# Substitutions in a minibinder against a bacterial DUF1801 domain-containing protein

Target: MKINDSKENNLVSKKIQEYPEPVQNIANEIRSLIHEVARTEKLGPVQESLKWGEPSLSTGKGTPIRFDWKSKNPENFYLFFNCQTILVETFTAIYGDFLKTEGRRAVILNLREKFPKKIIRDCISMALRYHQIKHLRLLGA

Starting binder: SEEFERKLRIIVDLIEENVRDLRALLRNPKASEEEIEQDIRYIIKLLKYLPKLIASEAAAQAAASQ

Co-folded model of the target and the binder:
């Protein structure tokens, strides 16, 4: 493992530390869940970086997941996905009323509601494996 | 229908997960009242979706028979 991967992990950690503490908890939970999915599904190492100031996590088997929080919308936490994929529209087709989305690019979490771990884990799995599953109906769901 | 069965499976799976989470929270002396309340509200939301799913299937069956 190269020291460069450790430096990028530090940048993501520093970005998360800039969020208010309740937001840090959700960001760290999502970060941890991405690593857990990659490990359990054997997707190889997770690459962490900042893209446009936003934490970005990916495997070689799929497309990046980014996230961010802005004080302008303090109760919303955003998960971002590549808008050129069918990821967000597939999430909507599967989870409908149980998942708030924005266009083709984002899943929106309300910080005052329970973290919907099963749903978010599924979204993470599909994004991290996108290259393996992009040909399947509903991405194999 | 196939869509109905898929949505039903998803809802049941979500309910099972969240009941499991609630059991864990109730056994955890460090769990906050807010965490427990959030989980309960989510379970109620899932349960309230079941009549909507049934109504949607009934409407789809009625439309198909026209």
């Amino acid at each position: 493992m190269k020291i460069n991967d450790s430096k990028e992990n530090n940048l993501v950690s520093k970005k998360i530390q800039e969020y208010p503490e309740p937001v840090q908890n959700i960001a760290n939970e999502i970060r941890s869940l991405i690593h857990e999915v990659a490990r359990t599904e054997k997707l190889g190492p997770v690459q962490e970086s900042l893209k446009w100031g936003e934490p970005s996590l990916s495997t070689g088997k799929g497309t990046p997941i980014r996230f961010d929080w802005k004080s302008k919308n303090p109760e919303n936490f955003y998960l971002f996905f590549n808008c050129q994929t069918i990821l967000v529209e597939t999430f909507t087709a599967i989870y409908g009323d149980f998942l708030k989305t924005e266009g083709r690019r984002a899943v929106i979490l309300n910080l005052r509601e329970k973290f919907p771990k099963k749903i978010i884990r599924d979204c993470i799995s599909m994004a991290l494996r996108y290259h393996q599953i992009k040909h399947l109906r509903l991405l194999g769901a | 229908s196939e869509e109905f069965e898929r949505k039903l499976r998803i809802i049941v799976d979500l309910i099972e997960e969240n009941v499991r989470d609630l059991r864990a929270l109730l056994r955890n002396p460090k769990a906050s009242e807010e965490e427990i309340e959030q989980d309960i509200r989510y379970i109620i939301k899932l349960l309230k979706y079941l009549p909507k799913l049934i109504a949607s299937e009934a409407a789809a069956q009625a439309a198909a028979s026209q």

The site combined an aromatic patch, target Y95 and F98, with a lysine-rich stretch around target K114 and K118. Two helices of the 66-residue binder lay against it. Below, residues numbered above 90 belong to the target and the rest to the binder. All structures were computed, and each verdict on binding is a prediction from the modelled interface, not a measurement. Each variant was made from the best design so far, the incumbent, and compared with it.

## The aromatic patch and the lysines

The first variant changed Y to V at position 42 and L to M at position 46, both in helix 2. Y42 had rested against K114, and L46 against F98. The pair was predicted to impair binding. No reliable pose emerged; valine may have been too short to replace the ring.

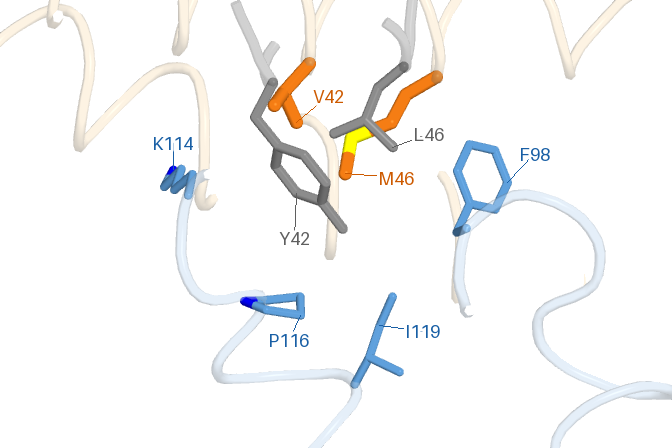
Y to V at position 42 and L to M at position 46 near F98 and K114, with old side chains gray, new ones orange and target residues blue. These views use one predicted model apiece and draw its polar contacts as dashes; the discussion ignores those that don't recur across predictions.

In helix 1, E to K at position 17 accompanied N to Q at position 18. E17 had hydrogen-bonded to the K118 backbone, and N18 to K114. The modelled interaction became much weaker, and the binder could not be placed with confidence. Adding a lysine beside target lysines plausibly caused repulsion.

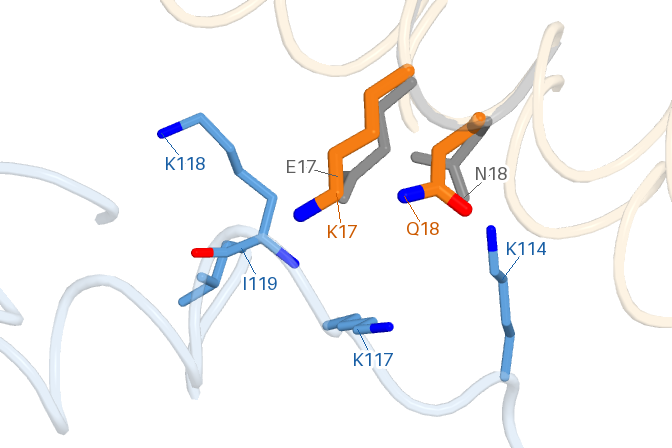
E to K at position 17 and N to Q at position 18, overlaid on the earlier pose near K114 and K118.

Next came I to M at position 10, E to A at position 17 and Y to E at position 42, replacing partners of Y95, K118 and K114, respectively. This variant was expected to be a weaker binder. Its placement was uncertain, leaving the cause unresolved.

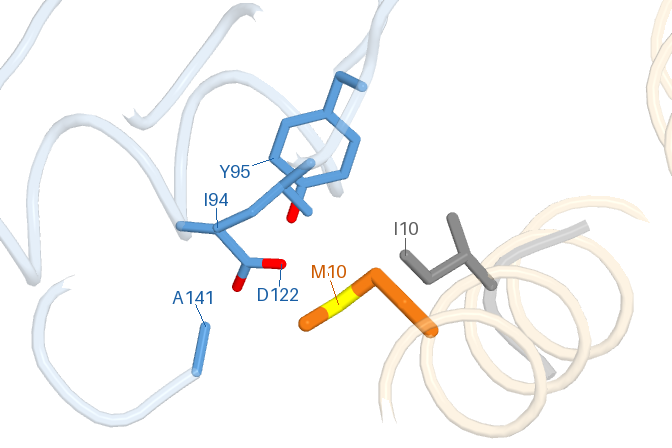
I to M at position 10 near I94 and Y95.

Y to V at position 42 returned with L to I at position 46 and Y to D at position 49. The originals had covered K114, F98 and D97. The predicted effect was strongly negative, with no dependable pose. Two rings were gone, and the new aspartate may have repelled D97.

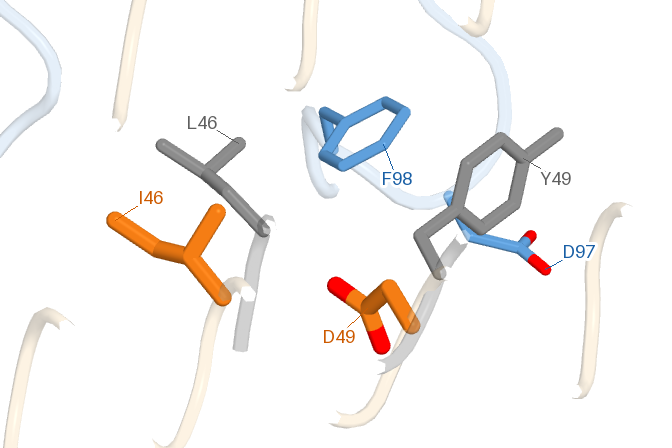
Y to D at position 49 and L to I at position 46 beside D97 and F98.

## Around I94, Y95 and D97

R to Y at position 6 and K to E at position 45 altered peripheral residues: R6 had grazed A93, I94 and L138, while K45 had brushed D97 and F98. Together they were predicted to diminish binding. The complex was poorly defined, though an acid near D97 could have been unfavorable.

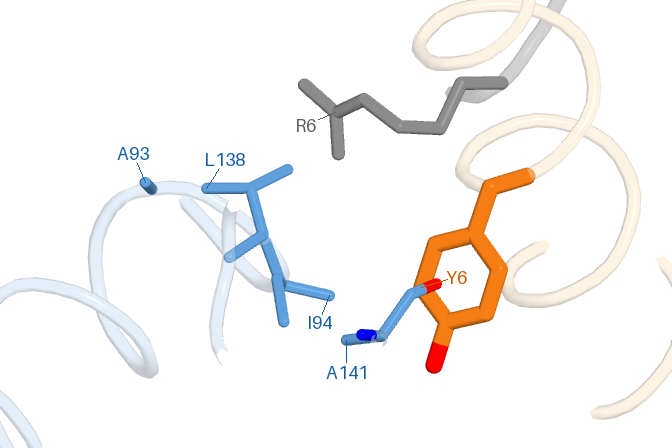
R to Y at position 6 near A93, I94 and L138.

Another variant paired R to V at position 6, on that same rim, with Y to F at position 49, whose ring lay against D97 and F98. The modelled interaction weakened. F49 kept both contacts, while V6 made no lasting one. Losing either the arginine or the tyrosine hydroxyl might have been responsible.

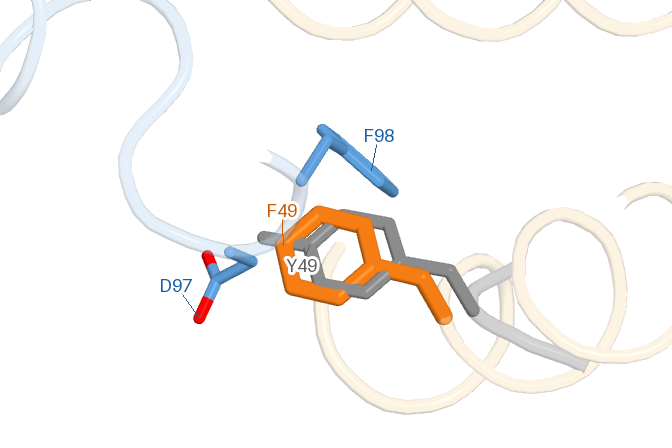
Y to F at position 49 beside D97 and F98.

I to V at position 10 and I to V at position 11 shortened the helix 1 side chains touching Y95 and F98. Predicted binding stayed about the same, and the incumbent remained. Both valines kept their partners and R6 settled against L138, suggesting some latitude in hydrophobic size here.

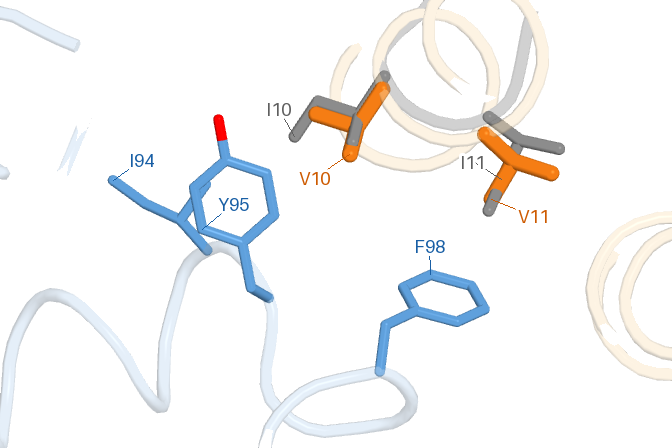
I to V at positions 10 and 11 near Y95 and F98.

## The stretch from R112 to K118

E to Q at position 17 was combined with R to I at position 41. E17 had engaged K118, whereas R41 had only skimmed R112. The result was expected to be a much weaker binder and had no trustworthy pose. Glutamine preserves glutamate's shape without its charge, so charge may have mattered, although I41 could also have contributed.

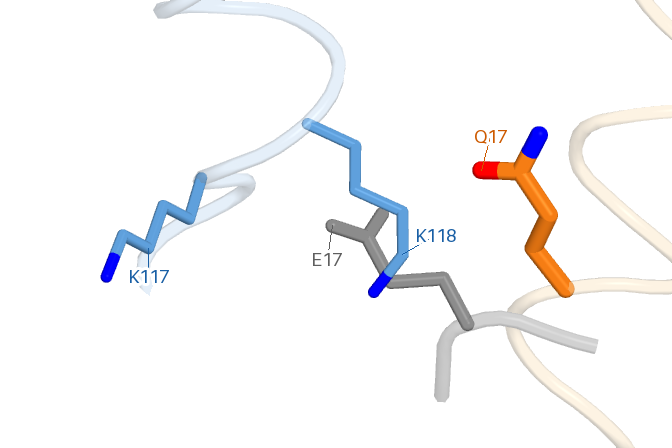
E to Q at position 17 near K117 and K118.

The next variant carried E to A at position 2, N to D at position 18 and R to A at position 41. Of the originals, only N18 had a firm contact, with K114. The predicted effect was neutral, and nothing was carried forward. D18 formed a salt bridge with K114 and helix 1 gained other contacts, but Q38 and D39 stopped packing against that lysine, perhaps offsetting the gains.

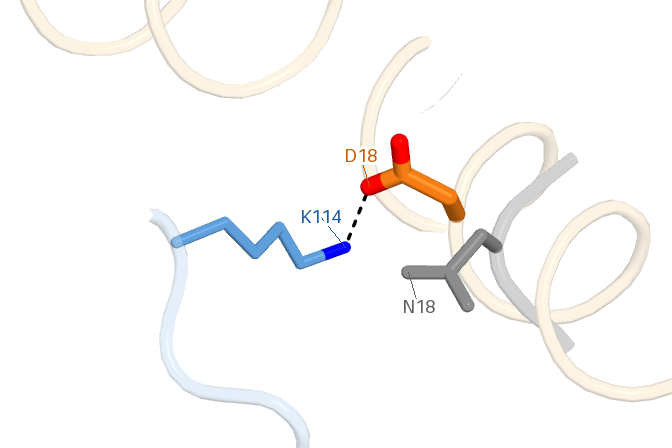
N to D at position 18 beside K114.

D to E at position 13, N to T at position 18 and Q to R at position 38 followed. D13 had lacked a steady partner, while N18 had hydrogen-bonded to K114 and Q38 to the R112 backbone. The trio was predicted to improve binding greatly and became the incumbent. E13 grazed K118, T18 touched K114, and R38 lay against E113 and K114 despite sharing the lysine's charge. Elsewhere, I10 and L14 reached F98, and E17 hydrogen-bonded to the K117 backbone. Better seating of helix 1 may explain the gain, but no substitution was isolated.

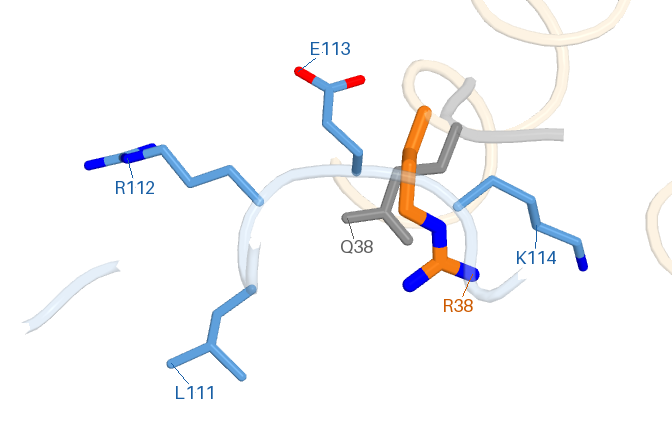
Q to R at position 38 near R112, E113 and K114.

## Helix 2 across F98 and K114

On this background, E to D at position 13 joined Y to I at position 49 and L to I at position 53. E13 had brushed K118, Y49 had touched F98 and hydrogen-bonded to D97, and L53 had no stable contact. The modelled interaction was essentially unchanged, so the incumbent stayed. I49 still covered F98, I53 grazed D97, and D13 gained a salt bridge to K118 as D39 lost its own to K114. A nonaromatic hydrophobic residue thus seemed tolerable at position 49 in this combination.

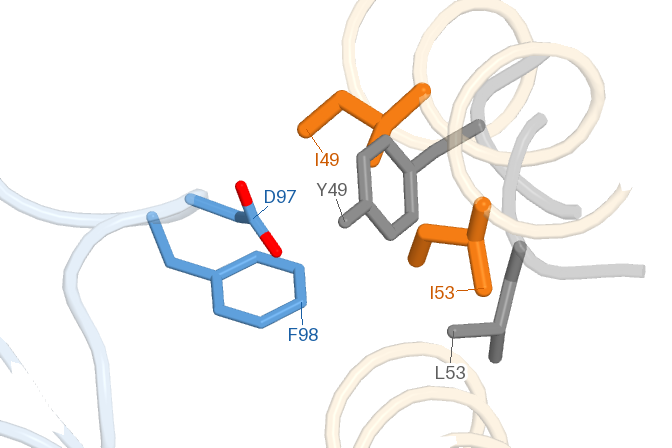
Y to I at position 49 and L to I at position 53 near D97 and F98.

E to M at position 2 and E to M at position 34 came with Y to L at position 42. E2 had formed a salt bridge with R137, E34 had no regular partner, and Y42 had leaned on K114. The set was predicted to diminish binding sharply. L42 touched K114 and P116, but neither methionine found a partner, and the binder shifted, taking I10 and L14 off F98. The ring or the salt bridge may have helped hold its orientation.

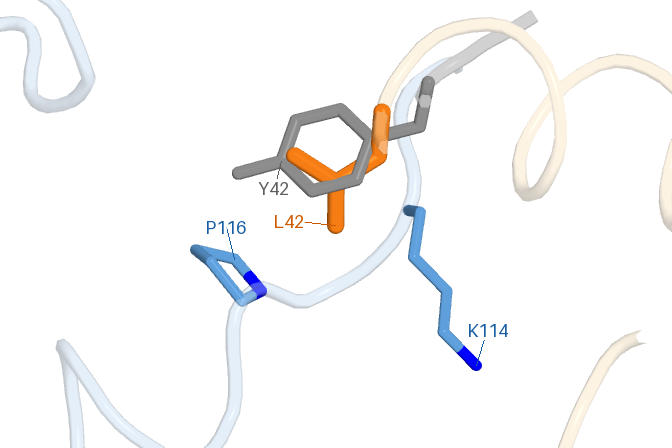
Y to L at position 42 beside K114 and P116.

R to S at position 20, D to S at position 21 and Y to K at position 42 were tried together. R20 had no persistent contact, whereas D21 and Y42 both met K114, D21 through a salt bridge. The predicted effect was severely negative, and the pose was unreliable. Removing an acid and adding a lysine probably made the surface less hospitable to K114.

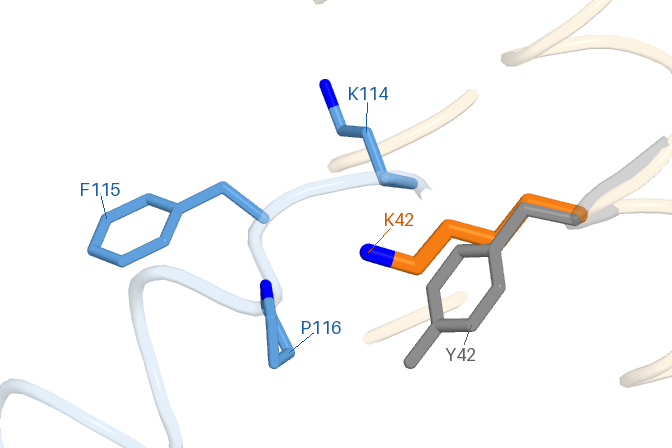
Y to K at position 42, overlaid on the earlier pose near K114, F115 and P116.

## The surface around P116 and K118

L to A at position 14 and D to S at position 39 trimmed both helices. L14 had nestled against F98, P116 and I119, and D39 had formed a salt bridge with K114. This pair was predicted to boost binding greatly and became the incumbent. The binder shifted: A14 and I10 met K118, R6 formed a salt bridge with D122, and E3 reached A141. Meanwhile, I10 left Y95 and F98, and S39 only brushed K114. The smaller side chains perhaps allowed a better overall fit, though their separate effects were unknown.

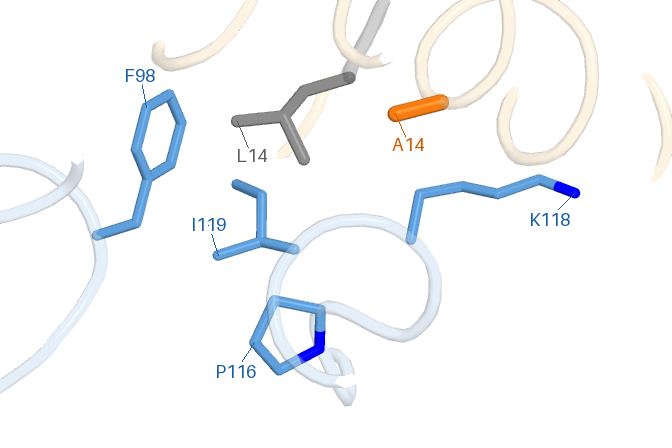
L to A at position 14 among F98, P116, K118 and I119.

E to R at position 13, R to K at position 41 and Y to M at position 42 came next. E13 had skimmed K118, R41 had paired with E113, and Y42 had spanned F98, K114 and P116. The variant was expected to be a far weaker binder, with no convincing placement. Loss of the broad ring and added positive charge near K118 were both plausible causes.

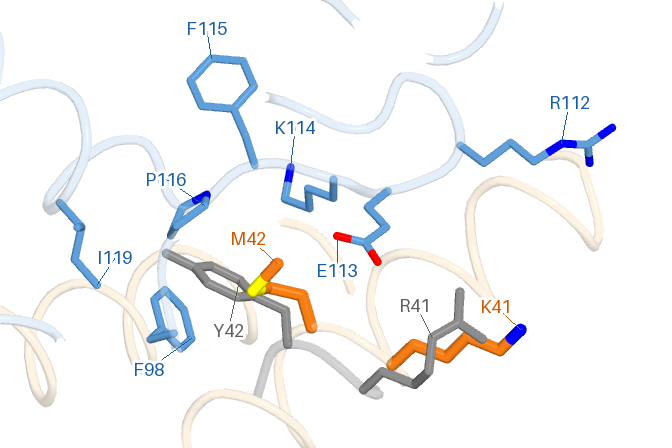
Y to M at position 42 and R to K at position 41 near F98, E113, K114 and P116.

E to Y at position 17 was tested with E to R at position 34 and Y to E at position 49. E17 had touched K118, E34 had grazed R112, and Y49 had covered F98 while hydrogen-bonding to the I94 backbone. The modelled interaction grew much weaker. Y17 lay against K117 and K118, E49 kept only the F98 contact, R34 had no steady partner, and R6 lost D122. Removing acids near basic target residues while adding one near D97 may have spoiled the charge match.

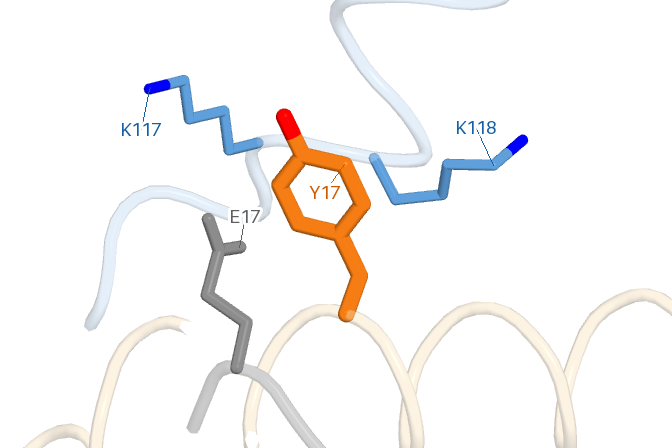
E to Y at position 17 beside K117 and K118.

## The interface as a whole

The best design overall: SEEFERKLRIIVEAIEETVRDLRALLRNPKASEEEIERSIRYIIKLLKYLPKLIASEAAAQAAASQ

It carried E13, A14, T18, R38 and S39, and was expected to be a much stronger binder than the start.

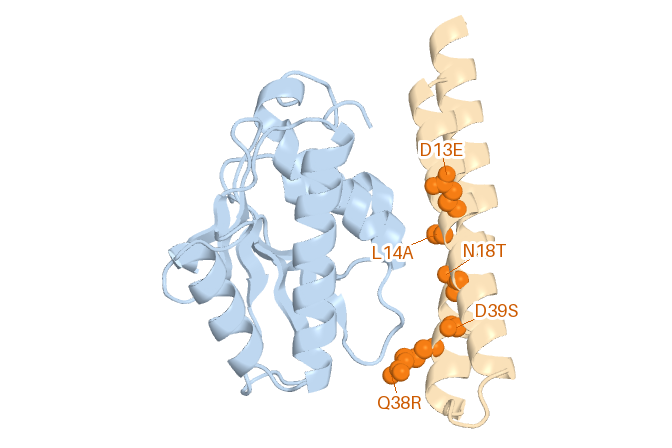
The final complex, with the target pale blue, the binder pale orange and side chains that differ from the start as orange spheres.

The predictions favored hydrophobic cover for target F98, supplied by binder I11, Y42, L46 and Y49. Every variant replacing Y42 or E17 fared worse, always alongside other substitutions, which argues cautiously for keeping that ring and that acid. Position 49 accepted isoleucine in one combination, whereas both variants with an acid there fared much worse.

Around this core, the models favored complementary charges: binder D21 with target K114, R6 with D122, R41 with E113 and K52 with D97. They also favored R38 together with E13 and T18, and small residues together at positions 14 and 39. They argued against stripping acids from positions 17 and 21, or putting lysine at 17 or 42, where the binder faced the target's own lysines.